Shaping a helical minibinder against a CHRD domain protein

A lone tryptophan lies on one strand of the target, a CHRD domain-containing protein from Flavobacteriaceae, and the binding site spreads from it across neighbouring strands and loops. The binder is a 74-residue minibinder with three helices. Every structure here is a prediction, and effects on binding are judged from the modelled interfaces, not measured.

Target sequence: MKTYIKQISILFFLLIITSCESDKLEAITTAADGGGTLTSYIAYTIDATDPSGTNVYGRVVFWKNSLEQTLVQISVYNTETAEIYPALLLEGAIGSEITTLEDLGTVSGDTGELSDSKFYVISDTTFYDSILTLDAHISIYLNTIDGTLIAEGGLGSNAEPVEQN

Starting binder: GNPPETPEEEYQYALEQGSLEDRLKIRLVQALLNFVDAFKQYIEEFGPDDEELIKLFEETKEIISKIIKKIFNQ

This is the structural model for those sequences.
């Protein structure tokens, strides 16, 4: 292997380009990381609370996009098919008052994802940068917000992120 | 493949799974965000002092923000 790998790779790359119709500039369907995709995120767990032992639990991911909007992605596991799970972003720690900050809509029992479009948009451009200190939590209910509280999780000042980027 | 373990894997899973409507919504949003980033990159590289183009970009971002909110928060 006495030819520099770099030099061989450059020559080989040039041959591939000419063989593969090299006048194409880019794949139209390719999204660059951080380009048209979500650039950073903060994630928290949503822990099971149903005393009947259903073990419905999940994760919330707050994604920052290039417009400084926050996209909220919820994933919920062990949901029951055909059931609906309202999700709320609430002020305060778990067990505090139930002042609603955002009505996130519903999680589908069939998919474990938000029913309308898998994401909920918060357009306030200051929201994302506030998340790590926000006094809030998420609650997930069975069927109605008056129903069984089946999962909940603190965020911001009330929990450490399980993951962020 | 394997179940999603990371937020990145969950995001990619969401892009690939779901109804046609869900996949088209996400594809449209990605295209809009790609457009915003390409426009931003062009301005940073070739038009950082072009006040008219910068104003058009700011107006475009506001419209796209409303579109993304409308698509997802229905």

Each variant is built on and compared with the parent, the best design so far. Swaps are always in the binder, and the partners a binder residue touches are always in the target.

The first swap is Ile68→Tyr in helix 3, where the isoleucine only grazes the target's Asn65, Leu67, Gln69 and Val121. Predicted binding is much weaker. The tyrosine settles against Asn65 and Leu71, while the binder's Phe72 loses its contact with Leu71, so the larger ring probably displaces a useful neighbour.

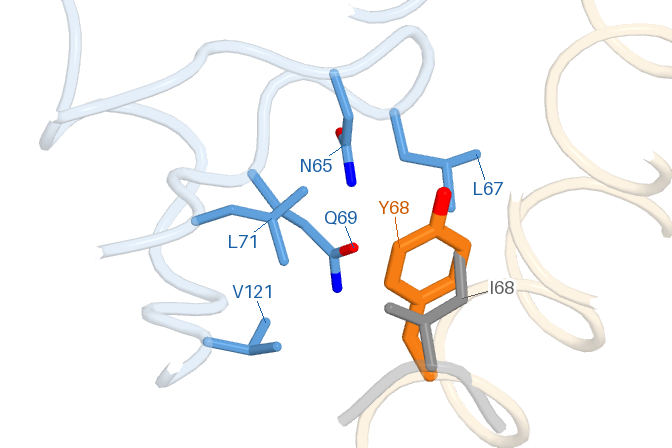
Ile68→Tyr near target Asn65, Leu67 and Leu71, with the old side chain gray, the new one orange and target residues blue. The close-ups each come from a single predicted structure, whose polar contacts are dashed; only those that persist from model to model count as bonds in the text.

Gly47→Ala changes a binder loop residue that has no lasting contact with the target. Predicted binding is unchanged. The alanine finds no partner either, and the loop apparently has room for a methyl group.

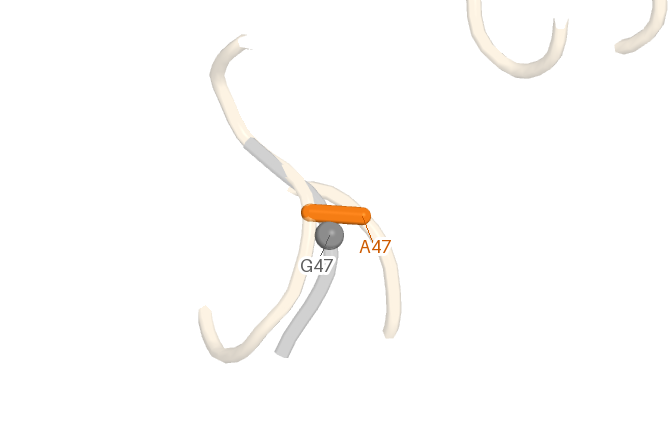
Gly47→Ala, with no target residue near enough to show.

Glu8→Asp and Leu33→Lys come together. In helix 1, Glu8 leans on and hydrogen-bonds to the target's Tyr41, close to the like charge of Glu163; in helix 2, Leu33 rests against Gly36, Asn65 and Leu67. The pair is predicted to impair binding severely. The binder can no longer be placed reliably, so there are no new contacts to read. Burying a lysine is a plausible cost, but the shortened acid could also contribute.

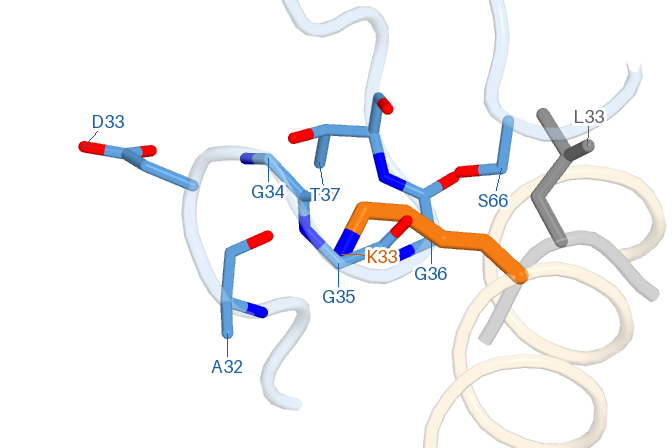
Leu33→Lys, with the variant laid onto the parent's pose, near target Gly35, Gly36, Thr37 and Ser66.

Phe72→Ile replaces a helix 3 ring that nestles among the target's Leu71, Ser117, Phe119 and Val121. Predicted binding stays about level, and the starting design remains the parent. Isoleucine gives up Leu71 and a backbone hydrogen bond to Ser117 but covers the rest of the patch, which suggests that an aliphatic side chain can serve here.

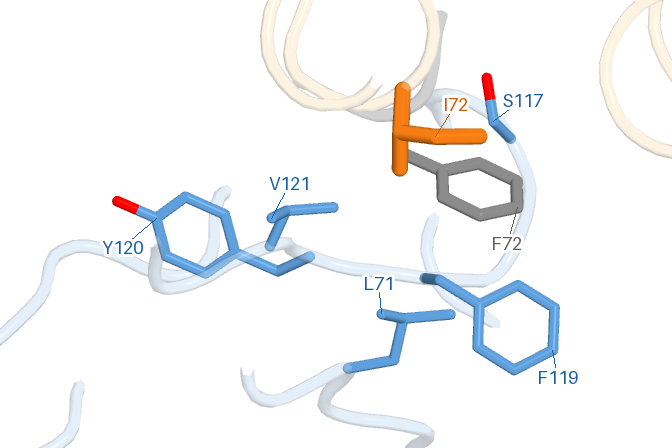
Phe72→Ile among target Leu71, Ser117, Phe119 and Val121.

In helix 2, Asn34→Leu replaces an amide that hydrogen-bonds to the backbone of the target's Gly36. The swap is expected neither to help nor to hurt. Leucine makes no persistent contact, so the original bond seems worth little, perhaps because water can satisfy that backbone equally well.

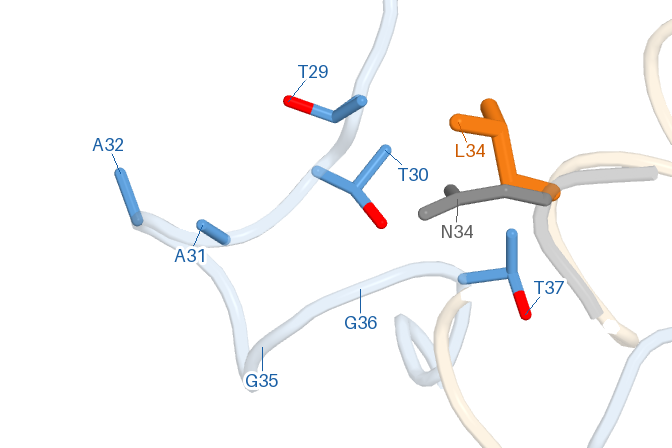
Asn34→Leu beside the target loop carrying Gly35, Gly36 and Thr37.

Glu10→Gln alters a helix 1 acid that forms a salt bridge with the target's Arg59, hydrogen bonds to Ser75 and Tyr77, and a backbone hydrogen bond to Gln73. Predicted binding is improved, and this variant becomes the parent. Glutamine hydrogen-bonds to Arg59, keeps the backbone bond and lies against Gln73 and Ser75. The binder's Pro4, Tyr11 and Tyr13 also gain contacts. A neutral amide is cheaper to strip of water than a carboxylate, which may outweigh the lost salt bridge.

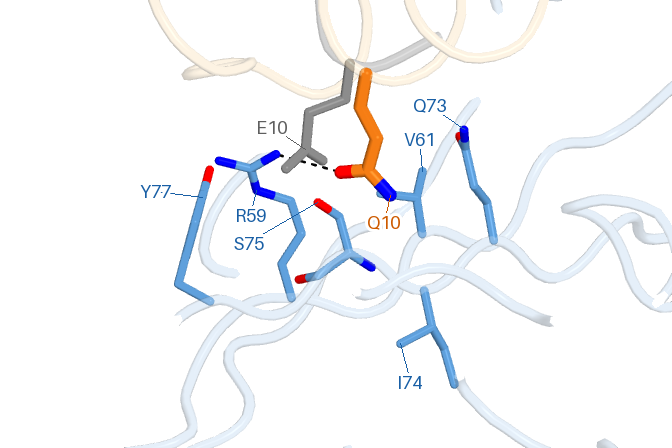
Glu10→Gln with target Arg59, Gln73, Ser75 and Tyr77.

Next door, Tyr11→Ile exchanges a residue that touches the target's Thr37, Leu38, Trp63 and Phe119 and hydrogen-bonds to the backbone of Gly36 and Leu38. Predicted binding is reduced. Isoleucine still meets Leu38, Trp63 and Phe119 but makes neither bond. Tyrosine probably suits this spot because it both covers the hydrophobic surface and reaches the loop backbone.

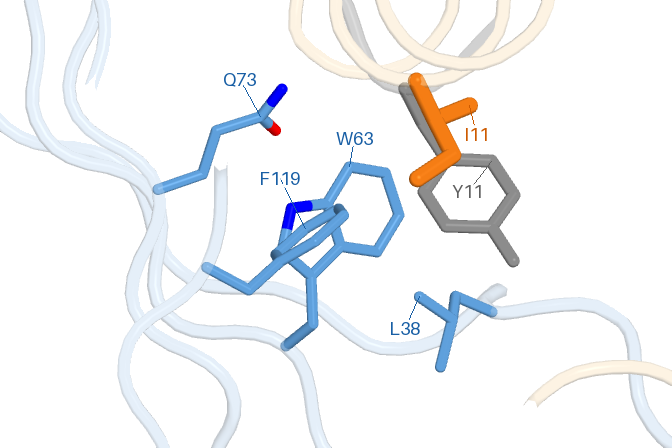
Tyr11→Ile, with the parent laid onto the new pose, near target Leu38, Trp63 and Phe119.

Val36→Leu lengthens a helix 2 side chain that sits against the target's Leu67. The swap is expected to hurt. Leucine keeps that contact, but the binder's Ile26 comes away from Phe119, and its Leu33 from Gly35 and Asn65. The extra bulk may nudge the helix off its seat.

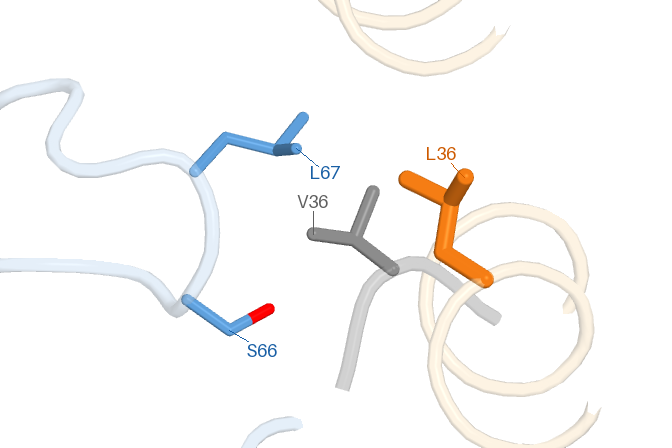
Val36→Leu beside target Ser66 and Leu67.

Gln30→Thr is paired with Lys69→Arg. Gln30, in helix 2, touches the target's Gly36 and hydrogen-bonds to its backbone, while Lys69, in helix 3, only brushes Gln69, Val121 and Ser123. Predicted binding is weaker. Threonine bonds to the backbone of Gly34 instead, arginine stays peripheral, and the binder's Tyr11 and Asp37 lose hydrogen bonds to the same glycine-rich loop. A changed fit to that loop may be responsible, though neither swap is tested alone.

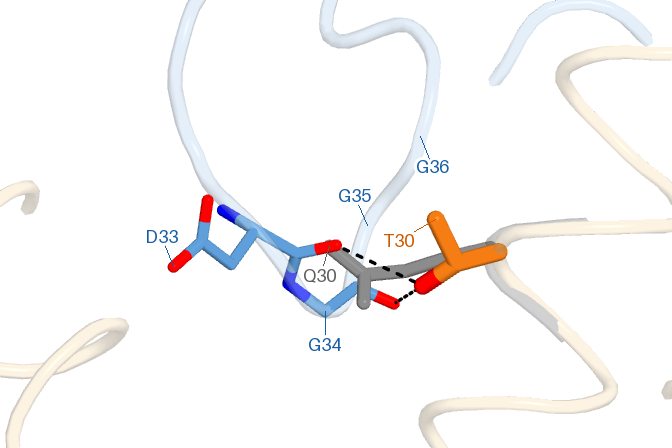
Gln30→Thr, with the parent laid onto the new pose, along target Asp33 to Gly36.

Another variant combines Glu5→Lys with Gln30→Val. Glu5, in the binder's opening loop, bonds through its backbone to the target's Arg59, and Gln30 engages Gly36 as before. There is no real change in predicted binding, and neither swap is kept. Lysine retains the backbone bond and adds a salt bridge to Glu113, while valine touches Gly36 without a hydrogen bond. A gain and a loss may cancel, or both may be negligible.

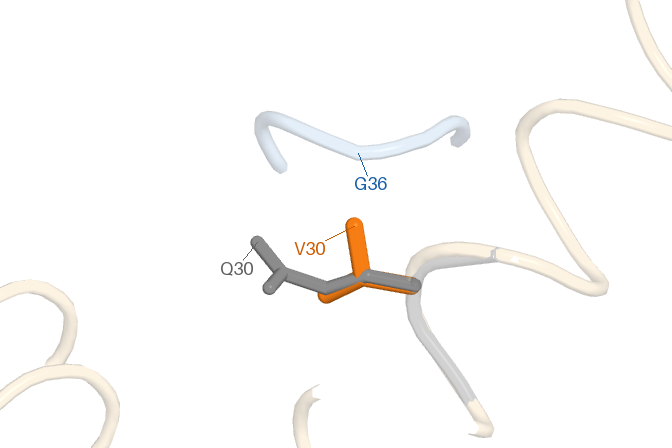
Gln30→Val, with the parent laid onto the new pose, beside target Gly36.

Lys40→Glu reverses a charge in helix 2 at a position with no regular target partner. Predicted binding is essentially the same. The glutamate also stays clear of the target, presumably too far away for its charge to matter.

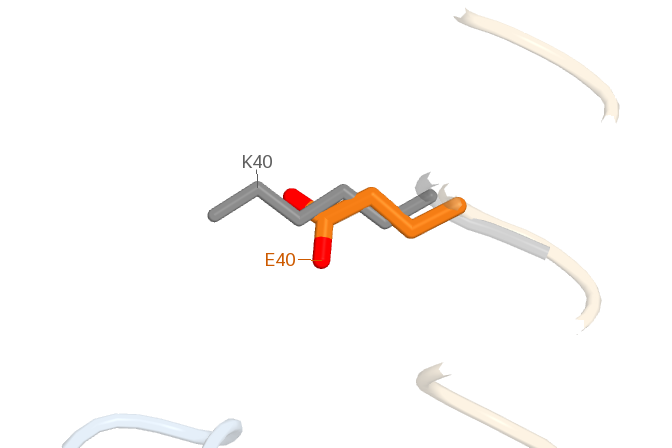
Lys40→Glu, with no target residue within drawing distance.

Phe72→Gln returns to the ring lying among the target's Leu71, Ser117, Phe119 and Val121. Predicted binding is sharply reduced. Glutamine hydrogen-bonds to Ser117 and still touches Val121, but lets go of Leu71 and Phe119. Since isoleucine is tolerated without Leu71, the likely need is for a nonpolar side chain against Phe119 and Val121.

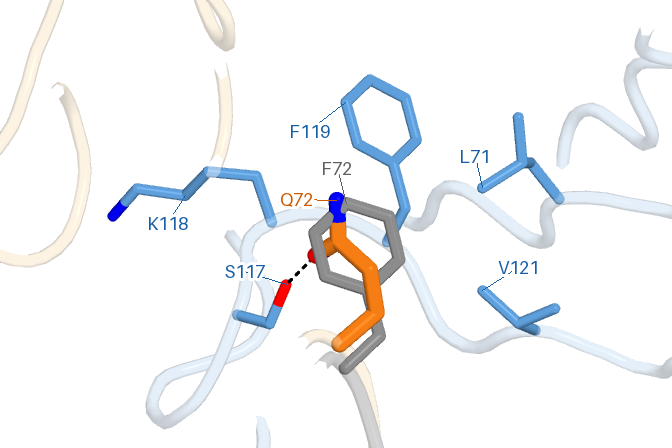
Phe72→Gln among target Leu71, Ser117, Phe119 and Val121.

At the start of helix 1, Pro7→Ile replaces a residue tucked against the target's Tyr41, Val61, Trp63 and Glu163. This is predicted to impair binding. Isoleucine trades Glu163 for Arg59 and keeps the other partners, but the binder's Glu8 loses its hold on Tyr41. The compact proline ring probably seats this end of the helix better.

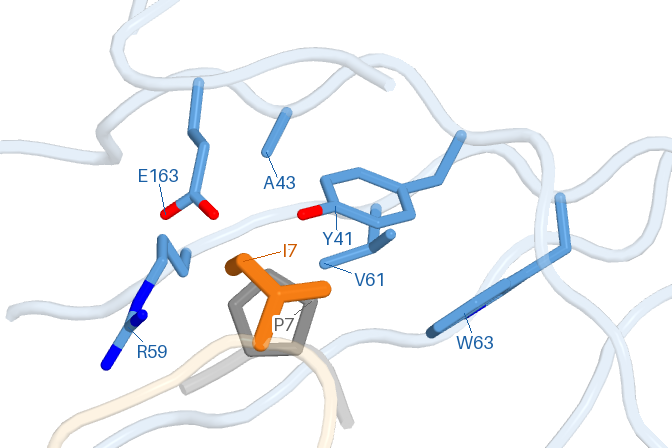
Pro7→Ile against target Tyr41, Arg59, Val61 and Trp63.

Gln30→Asp puts a short acid in place of the amide bonded to the backbone of the target's Gly36. Predicted binding weakens. Aspartate only skims Gly35 and Thr37. It cannot donate a hydrogen bond as glutamine can, and it seems too short to secure another partner.

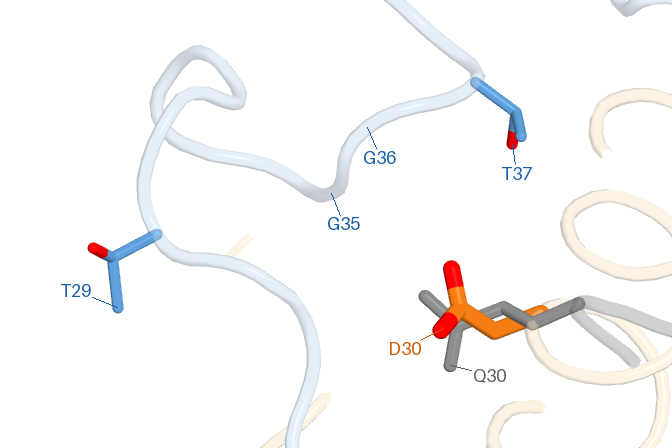
Gln30→Asp near target Gly35, Gly36 and Thr37.

Pro3→Ile and Leu15→Tyr arrive together. Pro3, in the opening loop, touches the target's Tyr77, and Leu15, in helix 1, has no consistent contact. Predicted binding is stronger, and both swaps join Gln10 in the new parent. Isoleucine spreads over Gly58, Val76 and Tyr77, and tyrosine reaches Ile28, although the binder's Pro4, Tyr11 and Tyr13 give up their earlier gains. Both larger side chains plausibly bury more surface at the rim, and the credit cannot be divided.

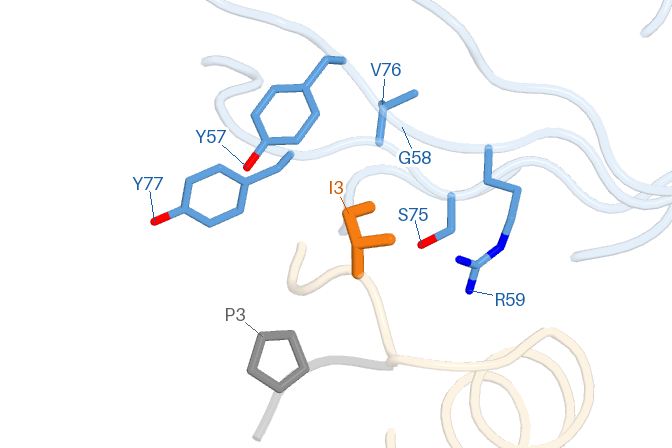
Pro3→Ile, with the previous parent laid onto the new pose, near target Gly58, Val76 and Tyr77.

Glu8→Gln neutralises the acid that hydrogen-bonds to the target's Tyr41 and sits close to Glu163. Predicted binding holds steady, so the parent keeps Glu8. Glutamine still rests on Tyr41, but the hydrogen bond goes along with the charge repulsion, and the two may offset each other.

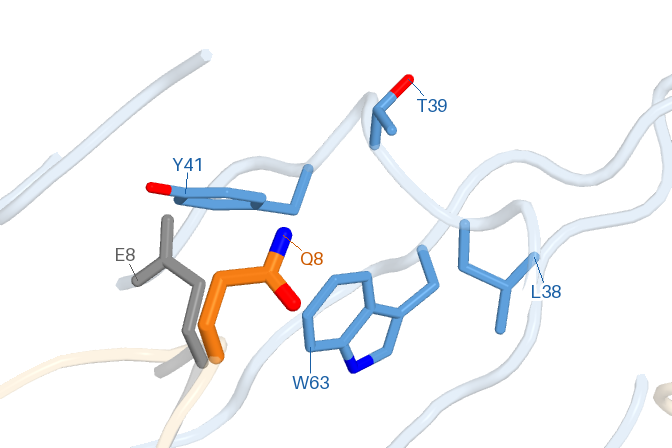
Glu8→Gln, with the parent laid onto the new pose, near target Leu38, Tyr41 and Trp63.

Gln30→Glu changes an amide that, in this parent, lies against the target's Ile28 and Gly36. The swap is predicted to improve binding and is carried forward. Glutamate hydrogen-bonds to Thr37. Aspartate, on the previous parent, offers the same charge without forming that bond, so the benefit probably depends on having the reach to put an acceptor beside the threonine.

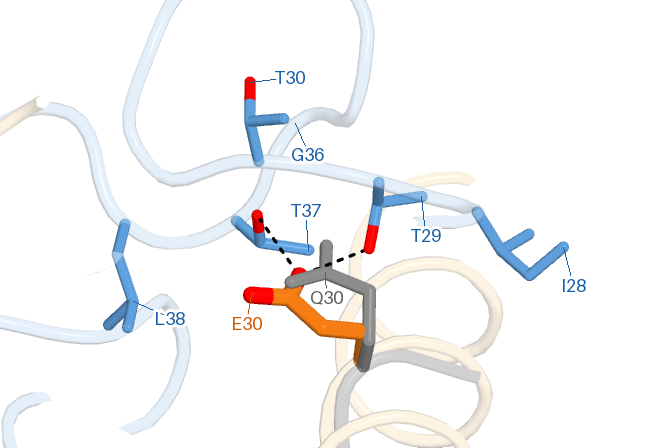
Gln30→Glu with target Ile28, Gly36 and Thr37.

Pro7→Tyr puts an aromatic ring where proline lies against the target's Tyr41, Val61, Trp63 and Glu163. Predicted binding is far weaker. Tyrosine picks up Ala43 and Arg59 but loses Trp63. As with isoleucine, the site seems to prefer proline's small, rigid shape.

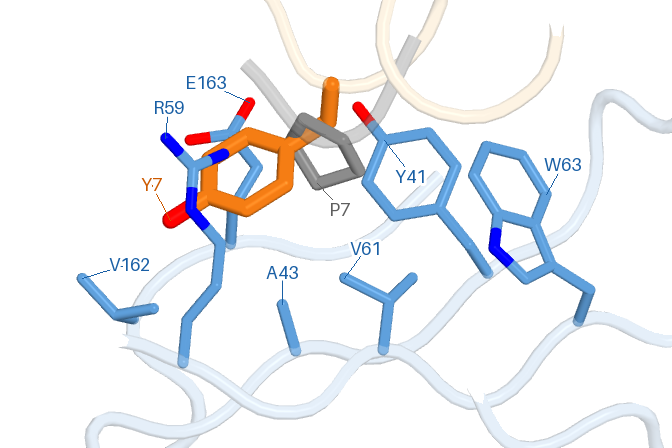
Pro7→Tyr among target Tyr41, Ala43, Arg59, Val61 and Trp63.

Glu30→His is combined with Asn73→Gln. Glu30 holds the hydrogen bond to the target's Thr37, while Asn73, in helix 3, lies along Tyr120 and Val121 and bonds to the Val121 backbone. Predicted binding is reduced, and the parent stands. Histidine touches Thr37 without bonding to it, glutamine preserves the asparagine's contacts, and the binder's Ala14 leaves Lys118. The missing Thr37 bond is a reasonable suspect, but the two swaps cannot be separated.

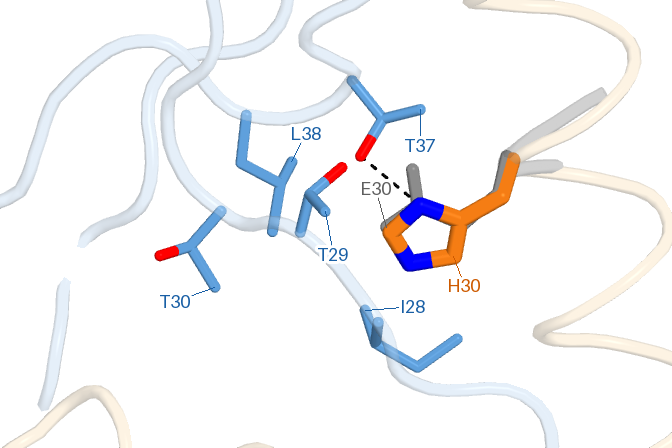
Glu30→His near target Ile28, Thr37 and Leu38.

The best design carries Pro3→Ile, Glu10→Gln, Leu15→Tyr and Gln30→Glu. Its predicted binding is much stronger than that of the start, and its interface is modelled with confidence.

Final binder: GNIPETPEEQYQYAYEQGSLEDRLKIRLVEALLNFVDAFKQYIEEFGPDDEELIKLFEETKEIISKIIKKIFNQ

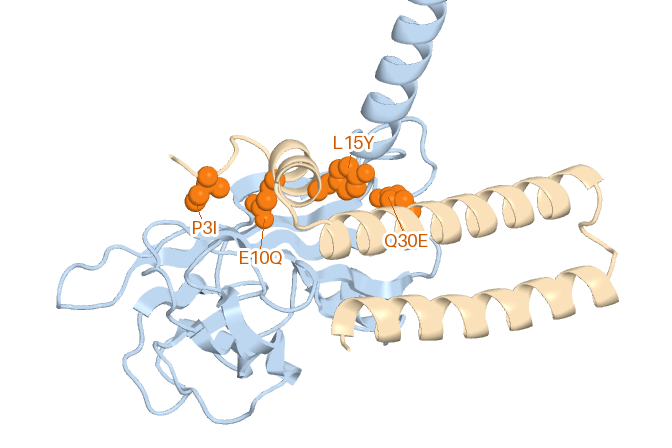
The final complex, with the target pale blue, the binder pale orange and the side chains that differ from the start as orange spheres.

The predictions favor a binder that meets the target's Trp63 with a compact proline at position 7 and a tyrosine at 11, and offers Arg59 a neutral glutamine from position 10. They favor a hydrophobic side chain at 72, phenylalanine or isoleucine, against the target's Phe119 and Val121, and a glutamate at 30 long enough to reach Thr37. Isoleucine at 3 and tyrosine at 15 are favored as a pair at the rim, and leucine at 33 is prudent to keep. Binder positions 34, 40 and 47 tolerate the swaps tried, as does position 8 with glutamine. What the predictions disfavor is extra bulk at 7, 36 or 68, a smaller aliphatic residue at 11, a short acid at 30 and a polar side chain at 72.